User: A tyrosine lies among nonpolar side chains and glutamates at this site on alpha-ribazole kinase from a Tissierellia bacterium. What suits it in a 63-residue minibinder?

Target: MTIKRFRDLTLFDVEATTFLLACDSIGGIGAKEADVIKVSEEVVGYFLCRVPLMELLSQGVSPGVAVLTLANEKTPTAEGVYRGVAMALEEIGIDPSMILNGSTEENIPTIQTGIGITLIGATGKDFAFSSSPSGSQIYALGIPKVGDAVLEDKGEIVPLALITELKQNKDIFELLPVGSKGCIYEANELARTSGLRFKEADTLPSWAHDSAGPACVVLATVDHPDVLKGVEVPTTLLGTLVDA

Starting binder: GDDDGDDAEFIRFLPFVISQLERALARAERQQARNPDDDEIARQIQFIRRVIRRLERIVEEYR

Structure prediction before any mutation:
């Protein structure tokens, strides 16, 4: 079994199958007494799952296994988190009862939320990460949002179903979710994994370095902006990929 | 009270999820129109509709 890494993904091959693993964790955010940010368990679970889900979907891979590990009790914490995770999977048409399982901490009382999820998807032996040619333009799809602004969104964050559709568009070279490090960080990562350099646009949005929170933004590389015509969220040019 | 924040957040959360599902449903319905014989698209549409109905009942119960 050969282990490979690409950005935040882990890959391994078993015979003719390539498995992609994406994970995420959340600590100190939830409904427990010592949580720093107070939100319901369902909200925590939904966004915990959304992040790695976007990673897999951006590679054209749907999860076949979801493992939720909680350093917290089954009732009430894990039950709420499971419901949130389930809602994220259901958004892309996955029945959670078919793929979702997990483990809780029942022996030691914990006072702060500590949870993680691993998503595993399978694809064929010919799987290869996409790369972007020199001269590609990088667009941010969506607007970075954090906290309550995410729940109050009026169509500016990227829906999961859009990622699945965009991945089927052969004129889009790559899709890359944006997390806490922001759009410019991820644009440089995209350039690096394509063997290129990121050249910033002359004018960047004020939010270009802001955290995109729970993966509210995806980068797309294209050779022409018409490729993104009709995309249902804001699209913003960040720059171009050029030869090093 | 600070505890009123939990109800306000939950009231915003489920409608947000339903909104995401409705966008997914509209997208699947457009795909079905282009491929009317695709059984997988049809199953996806029925699945998403069932999820929306379930979540709408939960929202109604919270009033």

Reply: Every structure here is computed rather than measured, as is every gain, loss or neutral effect. That tyrosine, the target's Tyr46, meets Phe13, Phe16 and Val17 on the binder's first helix. The second helix lies against target residues from Glu90 to Asp95. Each candidate is compared with the incumbent, the best design so far.

User: What does F13Y do?

Reply: It is predicted to be strongly deleterious. The binder's Phe13 nestles against the target's Glu42, Val43, Tyr46 and Met87, whereas the tyrosine version has no reliable placement. The added hydroxyl may be hard to accommodate in this largely nonpolar spot.

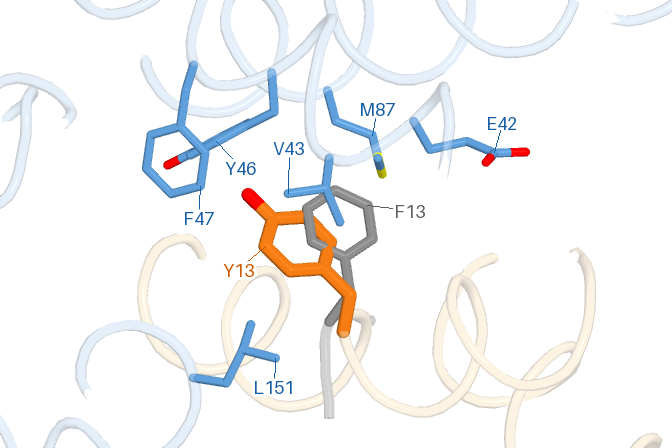
F13Y, with the old side chain gray, the new orange, and target residues including Val43, Tyr46 and Met87 blue. These views use one predicted model apiece and draw its polar contacts as dashes; only those that persist from model to model count as bonds in the text.

User: And Q20M?

Reply: It is predicted to be neutral. On the first helix, Gln20 touches the target's Glu91. Methionine also reaches Ile157 and Pro159, but that extra contact brings no advantage, so glutamine stays.

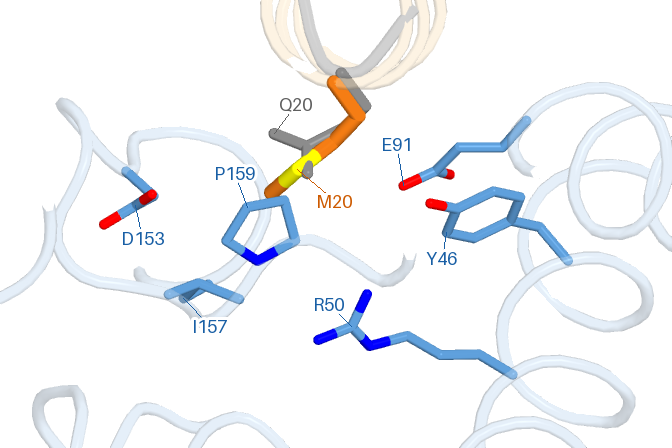
Q20M near target Glu91, Ile157 and Pro159.

User: What about F47T with R54A?

Reply: The modelled interface deteriorates sharply. On the second helix, the binder's Phe47 covers target Glu90, Gly93, Ile94 and Asp95, while its Arg54 forms a salt bridge with Glu90. Neither smaller replacement keeps a lasting contact. Binder Gln44 now meets target Gly93, and binder Leu14 leaves target Met87. Either edit, or both, could be responsible.

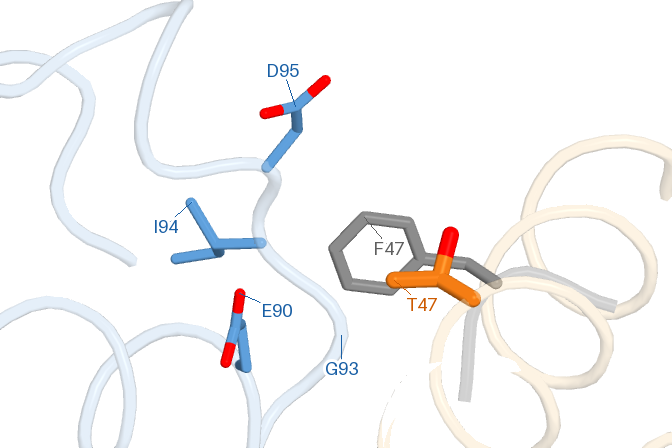
F47T beside target Glu90, Gly93, Ile94 and Asp95.

User: How does F13H fare?

Reply: It ranks far worse. Phenylalanine's fit against target Tyr46 and Met87 gives way to an uncertain binding arrangement. A smaller, more polar ring seems a poor substitute.

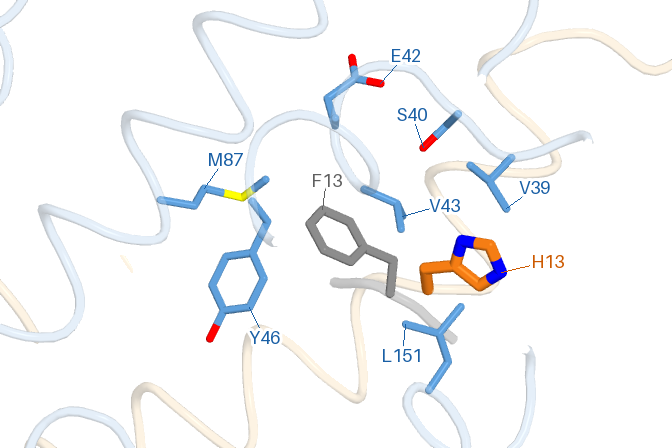
F13H among target Val43, Tyr46 and Met87.

User: What happens with F10M?

Reply: This edit is predicted to boost binding, and it enters the incumbent. Both side chains rest against target Glu42 from the first helix, and binder Phe13 now also touches target Leu151. Flexible methionine might let the helix settle differently, though its own contacts don't explain the gain.

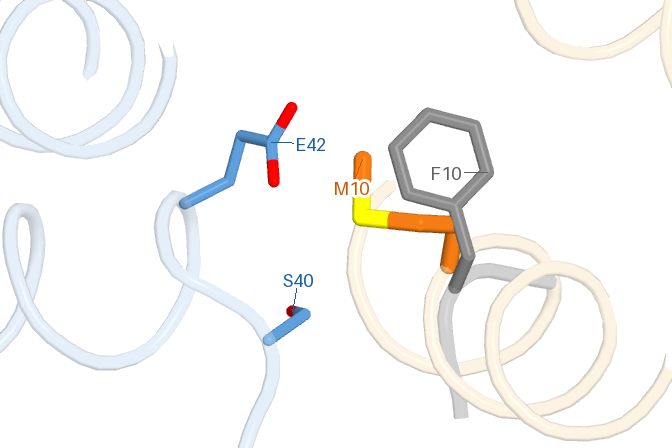
F10M beside target Ser40 and Glu42.

User: And M10Y together with L14I?

Reply: The ranking is about level, so Met10 and Leu14 stay. Tyrosine keeps the contact with target Glu42, and isoleucine the one with target Met87, which may explain the tolerance. Binder Glu9 loses a hydrogen bond to target Ser40 and approaches the target's like-charged Asp148, without evident net cost.

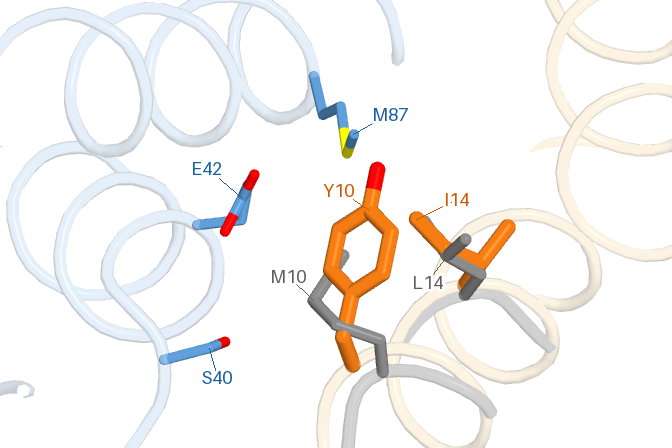
M10Y and L14I with target Ser40, Glu42 and Met87.

User: What does A24V do?

Reply: It is predicted to weaken binding greatly. Ala24, on the first helix, only grazes target Glu91 and Ala161, while valine presses against both. Binder Glu9 loses a hydrogen bond to target Ser40, and binder Arg23 its salt bridge to target Glu232. The branched side chain may wedge the helix out of position.

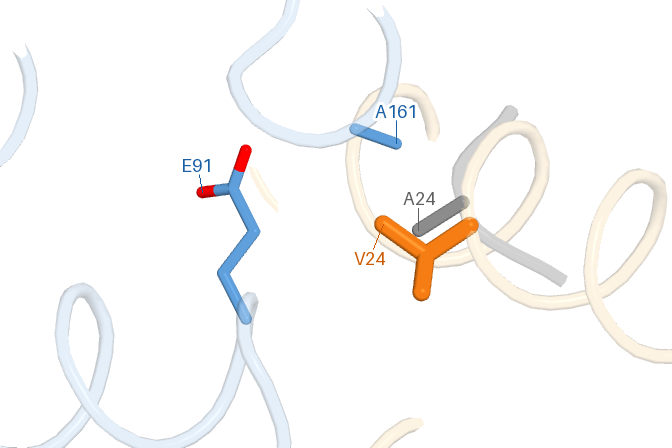
A24V with target Glu91 and Ala161.

User: How about E9N plus V51T?

Reply: The pair ranks worse. On the first helix, Asn9 retains Glu9's contact with target Val39 and its hydrogen bond to the Ser40 backbone, but loses Val43 and another bond to Ser40. On the second, Thr51 touches target Glu90 as valine does. Binder Met10 gains contact with Ser40. Asparagine's shorter reach is a plausible cause, but neither edit is isolated.

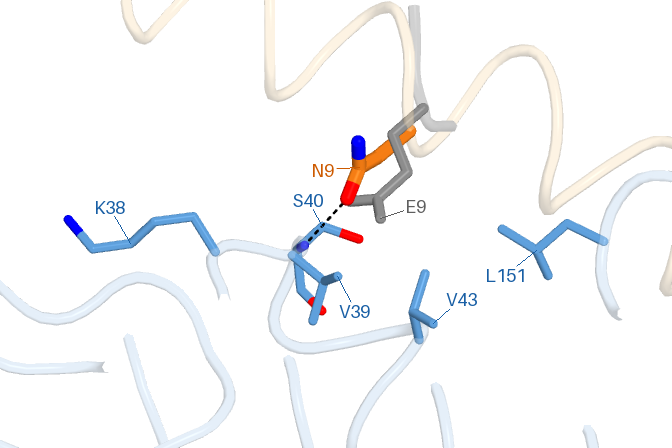
E9N near target Val39, Ser40 and Val43.

User: And F16K with R54Q?

Reply: Together they are predicted to be highly deleterious, and the binder cannot be placed with confidence. In the incumbent, Phe16 lies against the target's Tyr46, Phe47, Val150 and Leu151, and Arg54 pairs with target Glu90. Putting a charge in a greasy patch and removing a salt bridge could both contribute.

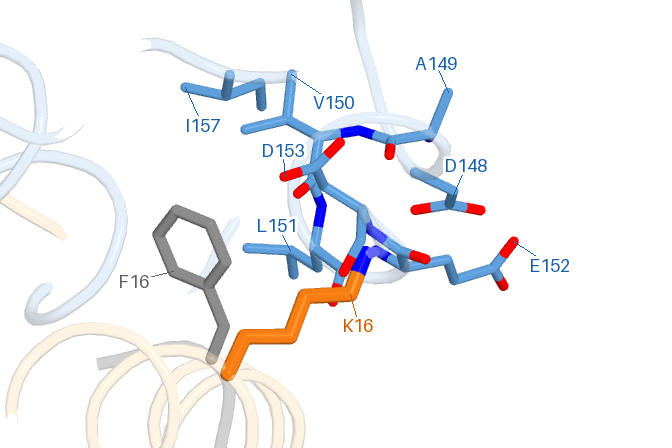
F16K laid onto the earlier design's pose, near target Val150, Leu151 and Ile157.

User: What comes of G5A and R23A?

Reply: They are predicted to be neutral and are not kept. On the first helix, neither Gly5 nor Ala5 engages the target consistently. Ala23 still touches target Pro159 but lacks arginine's Gly155 contact and Glu232 salt bridge. New links may compensate: binder Gln20 hydrogen-bonds to target Arg50, and binder Arg30 pairs with target Glu165.

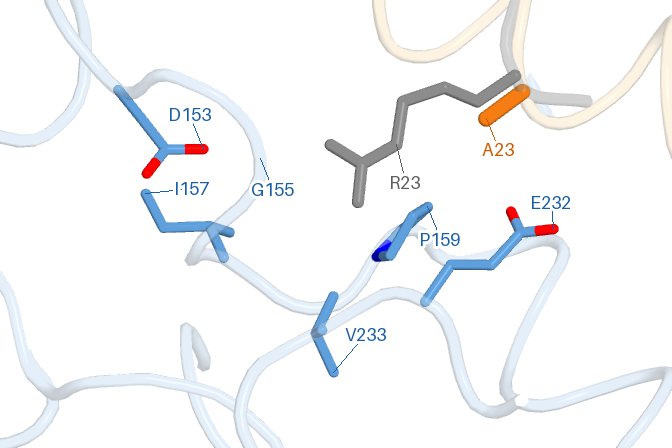
R23A near target Gly155, Pro159 and Glu232.

User: What about L14N?

Reply: The modelled interface deteriorates severely. Leu14 sits against target Met87 from the first helix, whereas asparagine hardly reaches it, and binder Glu9 loses a hydrogen bond to target Ser40. Given the tolerance for isoleucine, this position probably needs nonpolar bulk.

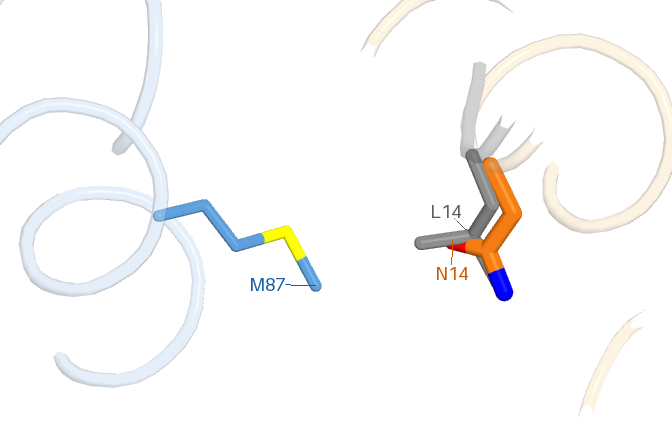
L14N beside target Met87.

User: And F13Q?

Reply: It is predicted to diminish binding greatly. Phe13's contacts, now including target Leu151, give way to no dependable pose. With tyrosine and histidine faring similarly, the pocket appears to prefer a wholly nonpolar ring.

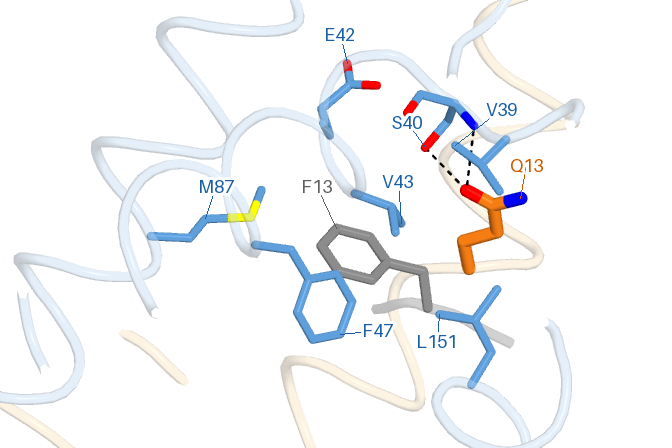
F13Q among target Val43, Met87 and Leu151.

User: How does Q20N compare?

Reply: It ranks about the same, so Gln20 remains. Asparagine keeps the contact with target Glu91 and adds hydrogen bonds to it and Tyr46. These may merely replace bonds to water.

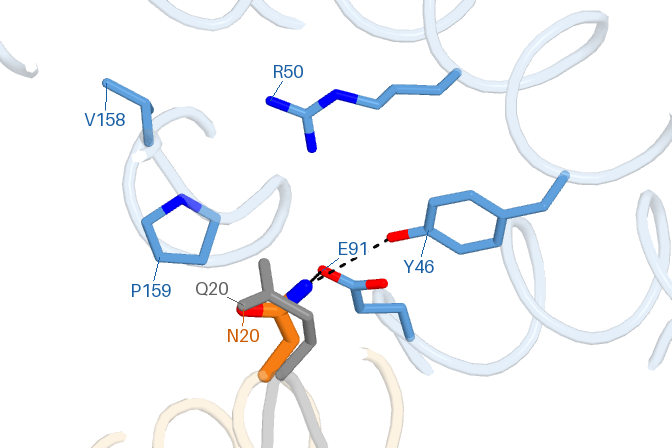
Q20N near target Tyr46, Arg50 and Glu91.

User: What do S19R and R27Y do?

Reply: The modelled interface improves, and both first-helix edits join Met10 in the incumbent. Ser19 has no stable partner, but Arg19 hydrogen-bonds to the target backbone at Leu151 and Asp153 and touches Lys154, despite their like charges. Tyr27 keeps arginine's packing against target Ala161, Leu162 and Glu165, without its salt bridges to Glu165 and Glu232.

Glu165 instead gains a hydrogen bond from binder Gln31 and a salt bridge from binder Arg34, while binder Arg23 loses its bridge to Glu232. The new backbone bonds and the ring's broad face may both help, but their shares cannot be separated.

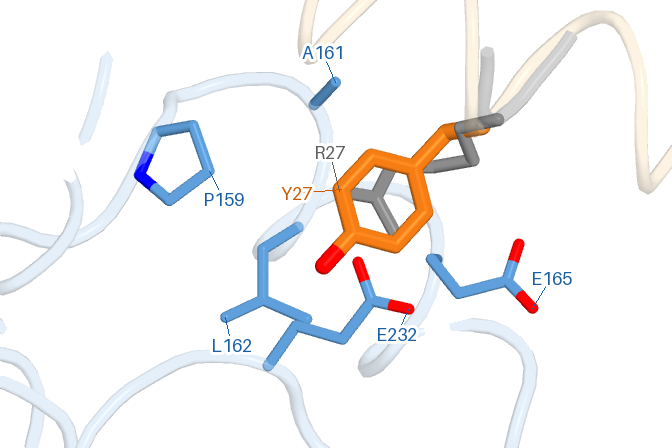
R27Y with target Ala161, Leu162, Glu165 and Glu232.

User: And F47H?

Reply: It is predicted to weaken binding. The binder's Phe47 covers target Glu90, Gly93, Ile94 and Asp95, but histidine only brushes Glu90, Ile94 and Asp95, while binder Gln44 picks up Gly93. The larger, nonpolar ring probably fits this surface more closely.

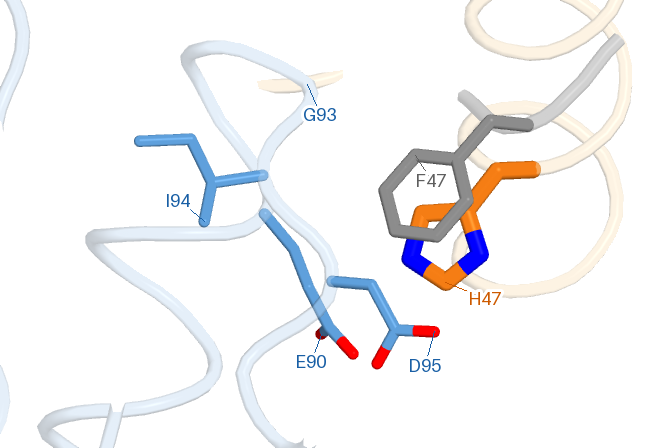
F47H beside target Glu90, Gly93, Ile94 and Asp95.

User: What about M10S with R23K?

Reply: This candidate is predicted to be neutral, and the incumbent stands. Ser10 gives up methionine's contact with target Glu42. Lys23 keeps target Pro159 but loses arginine's Gly155 contact and hydrogen bond to the Ile157 backbone. The contacts don't explain why these losses are tolerated.

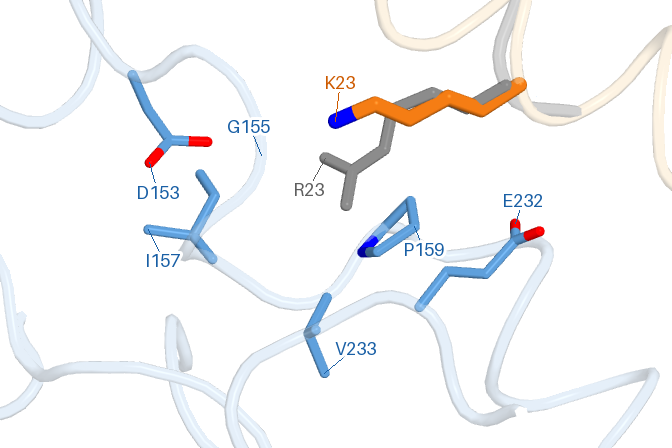
R23K near target Gly155, Ile157 and Pro159.

User: Which design ranks best overall?

Reply: The one carrying F10M, S19R and R27Y, which ranks far better than the start and has a confidently predicted interface.

Final binder: GDDDGDDAEMIRFLPFVIRQLERALAYAERQQARNPDDDEIARQIQFIRRVIRRLERIVEEYR

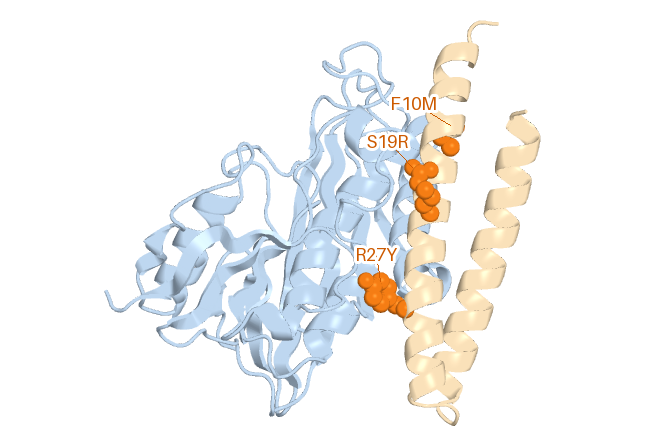
The final complex, with the target pale blue, the binder pale orange, and the F10M, S19R and R27Y side chains as orange spheres.

User: What does this target want from a binder?

Reply: The predictions favor a nonpolar core on the first helix: Phe13 against target Val43, Tyr46 and Met87, leucine or a similar side chain at 14, and probably Phe16. On the second helix they favor Phe47 over the target's Gly93 to Asp95 loop. Binder Glu9 and Arg54 look worth keeping for their polar links, though that evidence comes from paired edits. Arg19 and Tyr27 are favored together, one reaching the target backbone and the other covering a target helix.

Binder positions 10, 20 and 23 appear more forgiving, although methionine outranks phenylalanine at 10. The predictions disfavor polar replacements at 13, 14 and 47, and valine's extra bulk at 24, where alanine fits. Added contacts alone do not ensure a better rank.